How does a small helical protein get a grip on a surface built mostly from β-strands? The site considered here, on a DUF6916 domain-containing protein from Shewanella, mixes greasy side chains with charged and polar groups. A binder has to cover nonpolar surface while making up for the water it strips from polar atoms. Nobody has made or tested these binders, so every structure and every effect on binding is a computed prediction.

The target sequence is: MHSIEDFNFKNIEAIKGELLLVEDTQGNSLSVTVRGVRTGSAHSGDYESFTTHLVDNEPQRIPQGSYNFSHSKIGQHFLFCTATSATDYEIVINRSKISQSPP

The starting design, an 83-residue minibinder, is: SRSLREYIKAFRKVAKSKKLVEKAVEKLLKAGDEEGINALIALVKRYEKMSEEEKRPGNLEAMEKLLEGVPEKVLEVIYDLVN

Predicted starting complex, target first:
Amino acid sequence: MHSIEDFNFKNIEAIKGELLLVEDTQGNSLSVTVRGVRTGSAHSGDYESFTTHLVDNEPQRIPQGSYNFSHSKIGQHFLFCTATSATDYEIVINRSKISQSPP
Amino acid sequence: SRSLREYIKAFRKVAKSKKLVEKAVEKLLKAGDEEGINALIALVKRYEKMSEEEKRPGNLEAMEKLLEGVPEKVLEVIYDLVN
Repeated sequence: MHSIEDFNFKNIEAIKGELLLVEDTQGNSLSVTVRGVRTGSAHSGDYESFTTHLVDNEPQRIPQGSYNFSHSKIGQHFLFCTATSATDYEIVINRSKISQSPP
Repeated sequence: SRSLREYIKAFRKVAKSKKLVEKAVEKLLKAGDEEGINALIALVKRYEKMSEEEKRPGNLEAMEKLLEGVPEKVLEVIYDLVN
């Protein structure tokens, strides 16, 4: 089980300024820059609550929805993405780290 | 499936109640729907930051944009909580 280790606060923080590949259901793709990441109020050692901030250099919109986001350090993940402005986006994560321990 | 207007009405009721939001999160958690939980929390956060003008009941355009692309399973959980 690698989803926590792949798309997690530490890994996203480490790729700040790097590109994520975004792929829609038609196979179209584009890249967005990881602007930063911040924790939410529930974030703790046993629970991840964080928001990834993304920015697009082009005046190109990504409609709110779920897409595949990819980077070599995080793998590929199907995530819900909100558009906060014409060029800015957010991915909100809330999950328990303990539930992903080895069985 | 339900109409978008029905989902908007349900969402307004759920978003106004911390208890109903918590029940929605609990239902999605029991279903193992991590994407759904993340979507729900993102929607509530966006709604809370909307202006009173955007939240006005007659402003369907703002609510349609808020719910654009939301997984149907999430919208059904919201609907079922109040209907």

Each trial mutates the current lead, initially this starting design, and is compared with it. Residues belong to the binder unless identified as the target's.

Does I37S/N38G make a better or a worse binder? On helix 3, I37 grazes target N94, while N38 rests against target V92 and I93 and hydrogen-bonds to the backbone of target N94.

A better one, by prediction, and it becomes the current lead. S37 takes over the backbone hydrogen bond, G38 only brushes target V92, and E35 gains contact with target L79. Moving the bond while removing a side chain may let the helix sit closer, though neither mutation is tested alone.

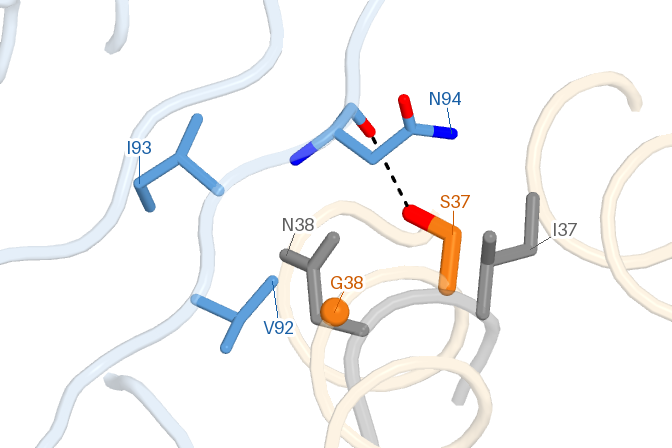
I37S/N38G beside target V92, I93 and N94, with old side chains gray, new ones orange and target residues blue. Dashes in these pictures mark polar contacts in a single prediction; a bond that most other predictions lack is treated as absent in the text.

What impact does K45I have on binding strength? K45, on helix 3, lightly touches target T51 and V92.

Predicted binding strength falls sharply, and the mutation is dropped. The variant has no reliable placement on the target. Those faint contacts hardly explain so large a loss, but a short, branched hydrocarbon may suit this partly charged neighborhood less than flexible lysine.

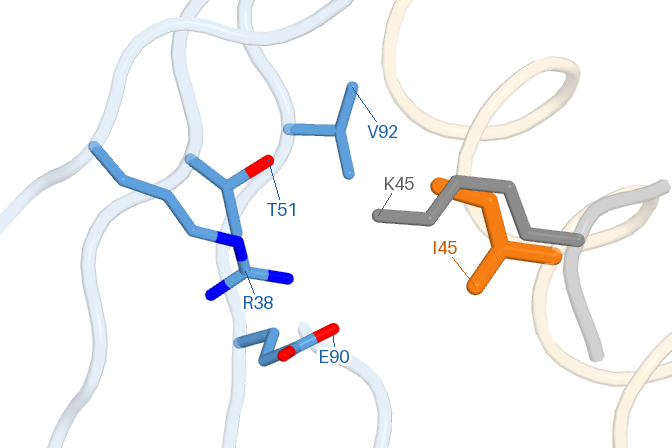
K45I overlaid on the earlier pose, near target R38, T51, E90 and V92.

Suppose G38A is introduced where helix 3 just skims target V92. What happens to binding?

It is predicted to weaken, so glycine stays. A38 grazes target F80 and V92, and A42 replaces L43 in packing against target F80. Even one added methyl group seems enough to shift how the helix sits.

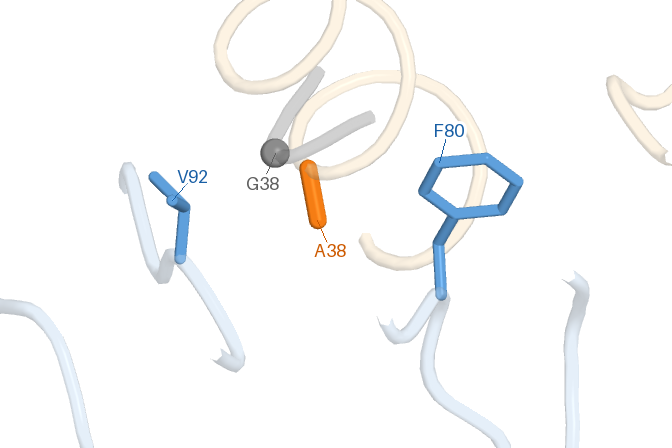
G38A beside target F80 and V92.

Is the binder better or worse with E34R/A42G? Both sit on helix 3, where E34 forms a salt bridge with target R95 and A42 lies against target V92.

Far worse in the prediction, with no dependable bound arrangement, and the pair is discarded. Arginine would turn attraction into repulsion, while glycine removes a packing methyl and tends to loosen helices. Either could be responsible.

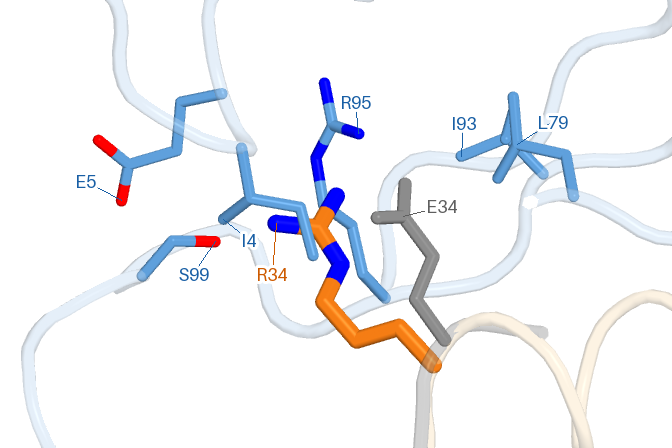
E34R overlaid on the earlier pose, near target I4, L79, I93 and R95.

How does E68M/P71L affect binding strength? In the loop after helix 4, the backbone of E68 hydrogen-bonds to target Q64, and P71 leans on target F80.

Computed binding strength drops steeply, and the current lead stands. No convincing complex emerges. Methionine could still make a backbone bond, so suspicion falls on losing proline's rigid ring, although the pair cannot be separated here.

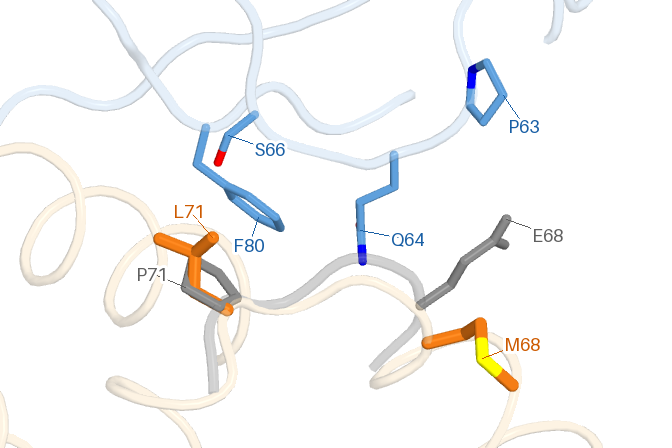
E68M/P71L overlaid on the earlier pose, near target P63, Q64, S66 and F80.

What would happen with R46E/P71I? R46, on helix 3, hydrogen-bonds to target Q64 and lies against target T82, while loop residue P71 meets target F80.

Binding would probably weaken greatly, so neither is kept. The new contacts cannot be assigned with confidence. Glutamate may cover the threonine poorly, or replacing proline may again disturb the loop.

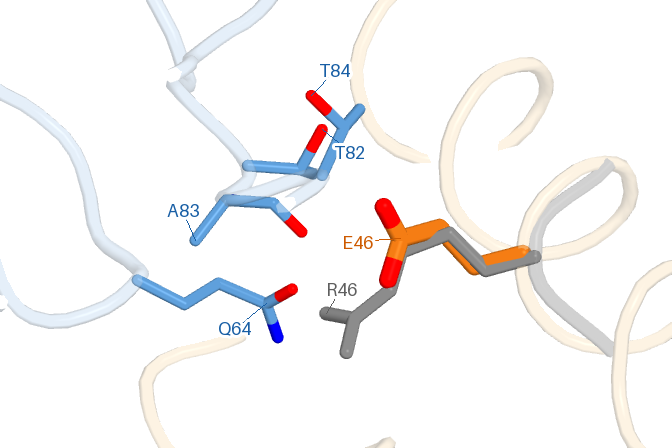
R46E overlaid on the earlier pose, near target Q64, T82, A83 and T84.

Does L67Q/G69H help or hurt? L67, on helix 4, grazes target Q64, and G69, in the following loop, lightly touches target Q64, G65 and F80.

It is predicted to hurt badly and is set aside. The binder finds no trustworthy position. Histidine may crowd a turn that accommodates glycine, or glutamine may weaken the binder's own hydrophobic packing.

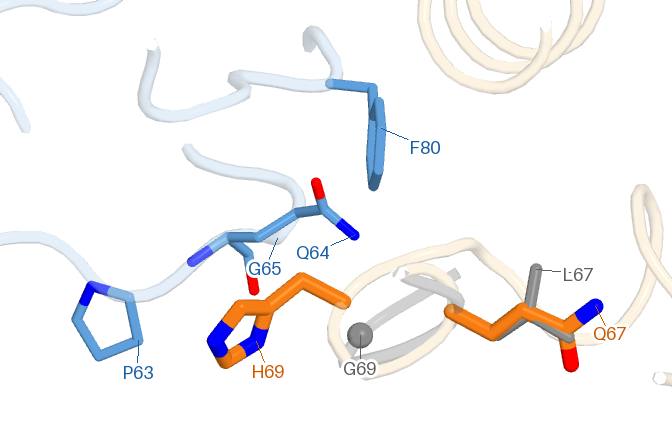
L67Q/G69H overlaid on the earlier pose, near target P63, Q64, G65 and F80.

What does E34M/I41Q do to binding strength? On helix 3, E34 pairs with target R95, and I41 sits against target V92 and N94.

Modelled binding strength decreases greatly, leaving the bound geometry uncertain and the current lead unchanged. Methionine cannot form the salt bridge, and glutamine brings a polar amide to a hydrophobic contact, so both are plausible causes.

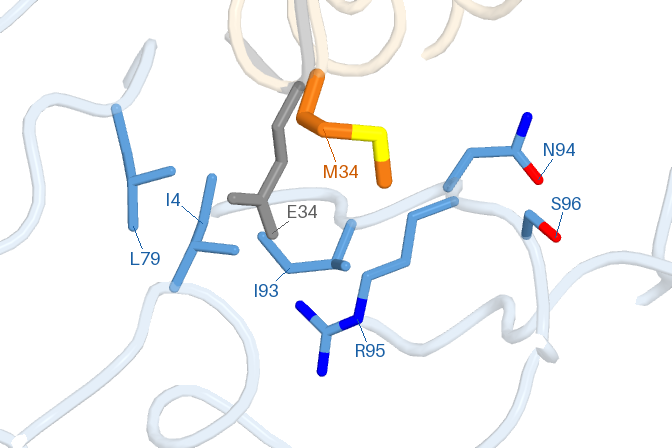
E34M overlaid on the earlier pose, near target I4, L79, I93, N94 and R95.

Suppose the binder carries V21T/K45V. What follows, given that V21 on helix 2 has no lasting target contact and K45 on helix 3 only brushes target T51 and V92?

Binding is expected to become much weaker, with no reliable complex, and the pair is dropped. A second branched hydrocarbon faring poorly at position 45 suggests that lysine's reach or charge matters, though V21T could also unsettle the fold.

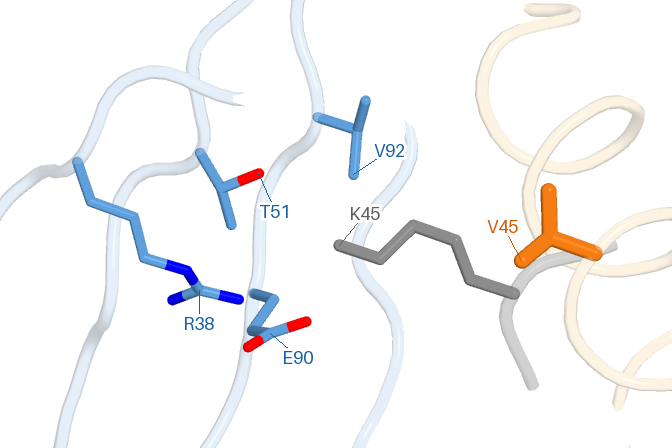
K45V overlaid on the earlier pose, near target R38, T51, E90 and V92.

Would G38D/R46S give a better or a worse binder? Along helix 3, G38 skims target V92, while R46 bonds to target Q64 and covers target T82.

A much worse one, as computed, and it is not retained. Its placement is unresolved. Since even alanine is unfavorable at position 38, a larger, charged aspartate is a likely burden, and serine may also be too short to reach target T82.

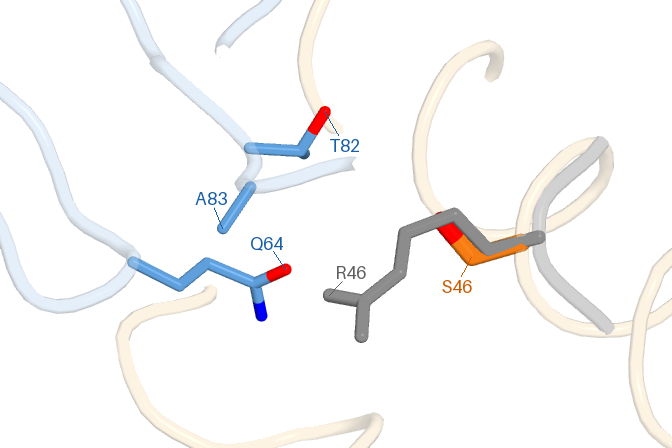
R46S overlaid on the earlier pose, near target Q64, T82 and A83.

How does binding strength respond to E34Y/L43V? On helix 3, E34 makes its salt bridge to target R95, and L43 presses against target F80.

Predicted strength falls a long way, and the current lead holds. There is no credible bound structure to inspect. Tyrosine gives up the charge pair and adds bulk, but this trial alone cannot divide the blame.

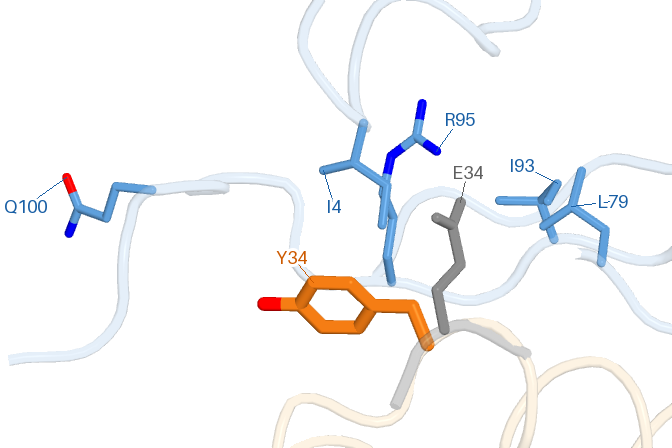
E34Y overlaid on the earlier pose, near target I4, L79, I93 and R95.

What happens if L43V is introduced alone, shortening the helix 3 side chain that meets target F80?

Binding is predicted to improve, and this becomes the current lead. V43 still contacts target F80, and A42 shifts from target V92 onto that same ring. The smaller side chain may let the ring nestle more comfortably. This also points to E34Y as the problem in the previous trial.

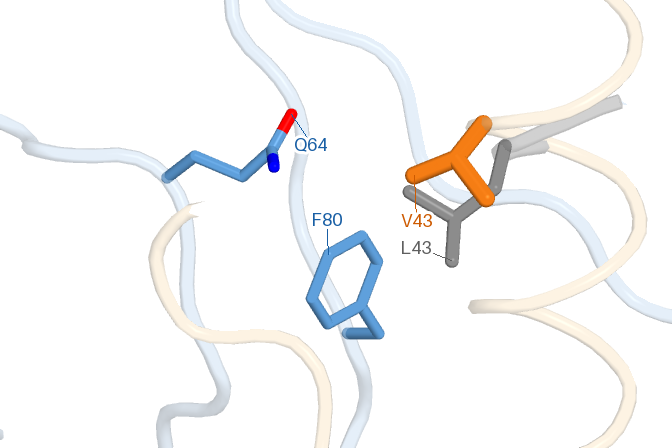
L43V beside target Q64 and F80.

Is E35N a change for better or worse? E35, on helix 3, hydrogen-bonds to target S66 and lies along target S66, F78 and L79.

For worse, the prediction says, so glutamate remains. N35 contacts target L79, F80 and I93 and bonds to the backbone of target F80 and V92. E34 trades packing on target I93 for packing and a backbone bond with target N94, and V25 reaches target H43, but I41 loses target V92 and N94. The helix apparently shifts, and the new contacts may not repay those surrendered.

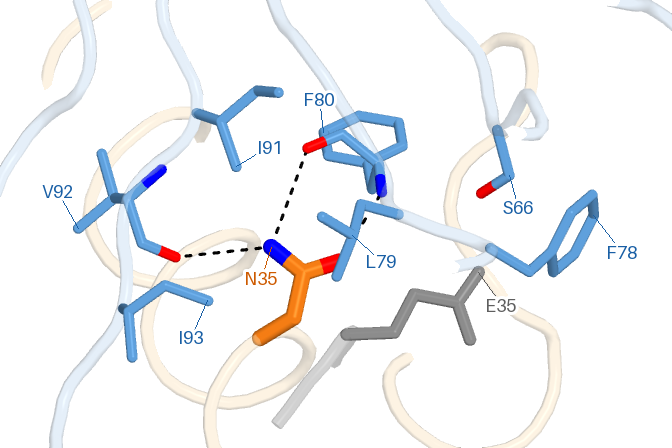
E35N among target S66, F78, L79, F80, V92 and I93.

What is the impact of L29S/S37R? L29, on helix 2, rests against target Y47, N94 and R95, while S37, on helix 3, now only grazes target N94.

Computed binding strength decreases sharply, and both are discarded. The variant cannot be placed with any certainty. Serine probably forfeits leucine's broad packing, and arginine may be too large for position 37.

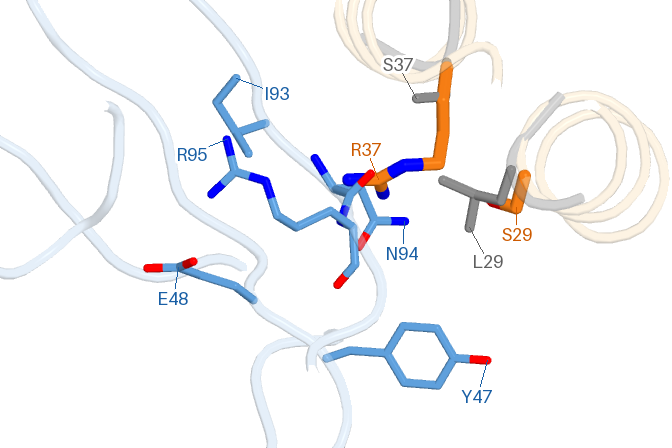
L29S/S37R overlaid on the earlier pose, near target Y47, I93, N94 and R95.

Suppose V70E is made in the loop, where valine lies against target F80. What becomes of binding?

It is expected to weaken severely, so valine is kept. No dependable complex is found. The likely cost is replacing a hydrophobic contact with a carboxylate, which prefers water to the face of an aromatic ring.

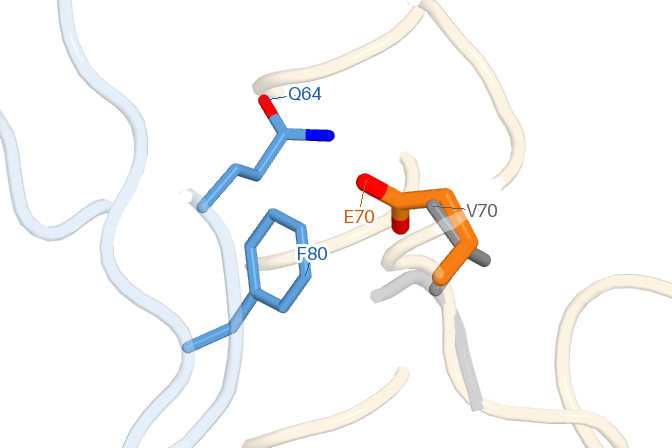
V70E overlaid on the earlier pose, near target Q64 and F80.

Does E34R by itself make a better or a worse binder? In the current lead, this helix 3 glutamate contacts target L79 and I93 and pairs with target R95.

A far worse one by prediction, with no settled position on the target, and E34 stays. The mutation is damaging without A42G. Every variant replacing E34 has fared poorly, which fits a need for negative charge opposite target R95.

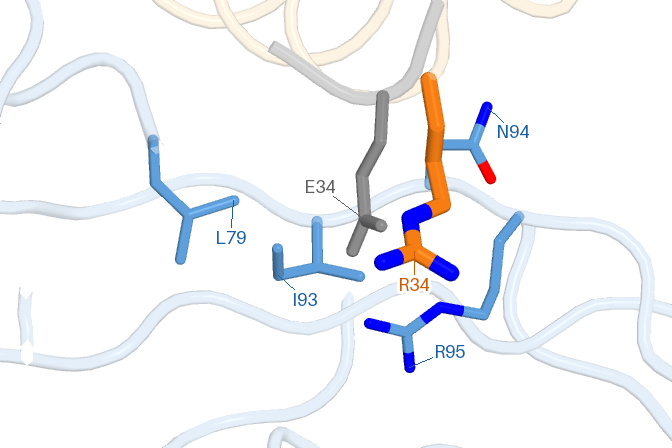
E34R overlaid on the earlier pose, near target L79, I93, N94 and R95.

How does V25Q/R46M affect binding strength? V25, on helix 2, brushes target N94, and R46, on helix 3, lies against target T82, no longer bonding to target Q64.

Predicted binding strength increases, and both mutations join the current lead. Q25 lightly touches target Y47 and N94, M46 keeps the contact with target T82, and A42 regains target V92. Methionine may supply the nonpolar reach that glutamate and serine lack, without arginine's charge, but its contribution cannot be separated from that of Q25.

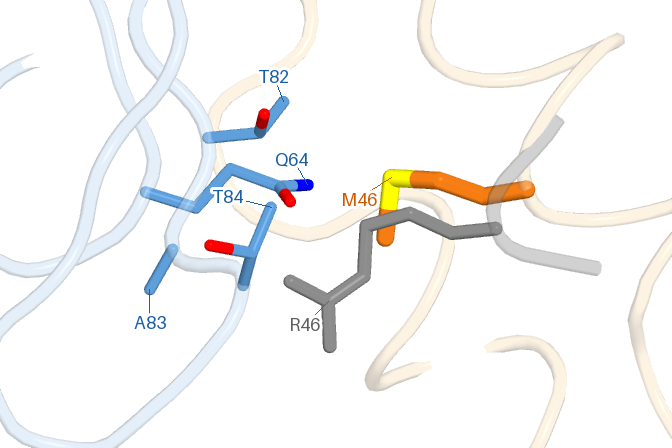
R46M beside target Q64, T82, A83 and T84.

Which design comes out best overall? It carries V25Q/I37S/N38G/L43V/R46M and is predicted to bind far better than the starting design, with a confidently modelled interface.

Its sequence is: SRSLREYIKAFRKVAKSKKLVEKAQEKLLKAGDEEGSGALIAVVKMYEKMSEEEKRPGNLEAMEKLLEGVPEKVLEVIYDLVN

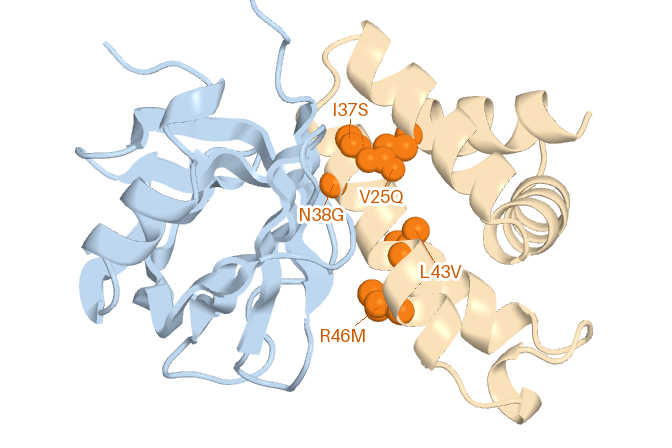
The whole final complex, with the target pale blue, the binder pale orange and side chains that differ from the start as orange spheres.

What, then, does this target want from a binder? The predictions favor compact nonpolar side chains around target F80, supplied by A39, V43, V70 and P71, with I41 and A42 covering target V92. Larger hydrophobic residues extend the patch, L29 against target Y47 and R95 and M46 against target T82. Where helix 3 approaches the strands, glycine is preferred at position 38, beside a serine at 37 that bonds to the backbone of target N94.

Around that patch, the predictions favor specific polar partners. E34 pairs with target R95, E35 bonds to target S66, and the backbones of L66 and E68 bond to target Q64. In the final model K45 forms a salt bridge with target E90 despite the nearby positive charge of target R38, which may explain the preference for lysine.

The single mutations argue against positive charge at 34, asparagine at 35, added bulk at 38, isoleucine at 45 and negative charge at 70. Replacing L29, I41, G69 or P71 also looks risky in the predictions, though that evidence comes only from paired mutations.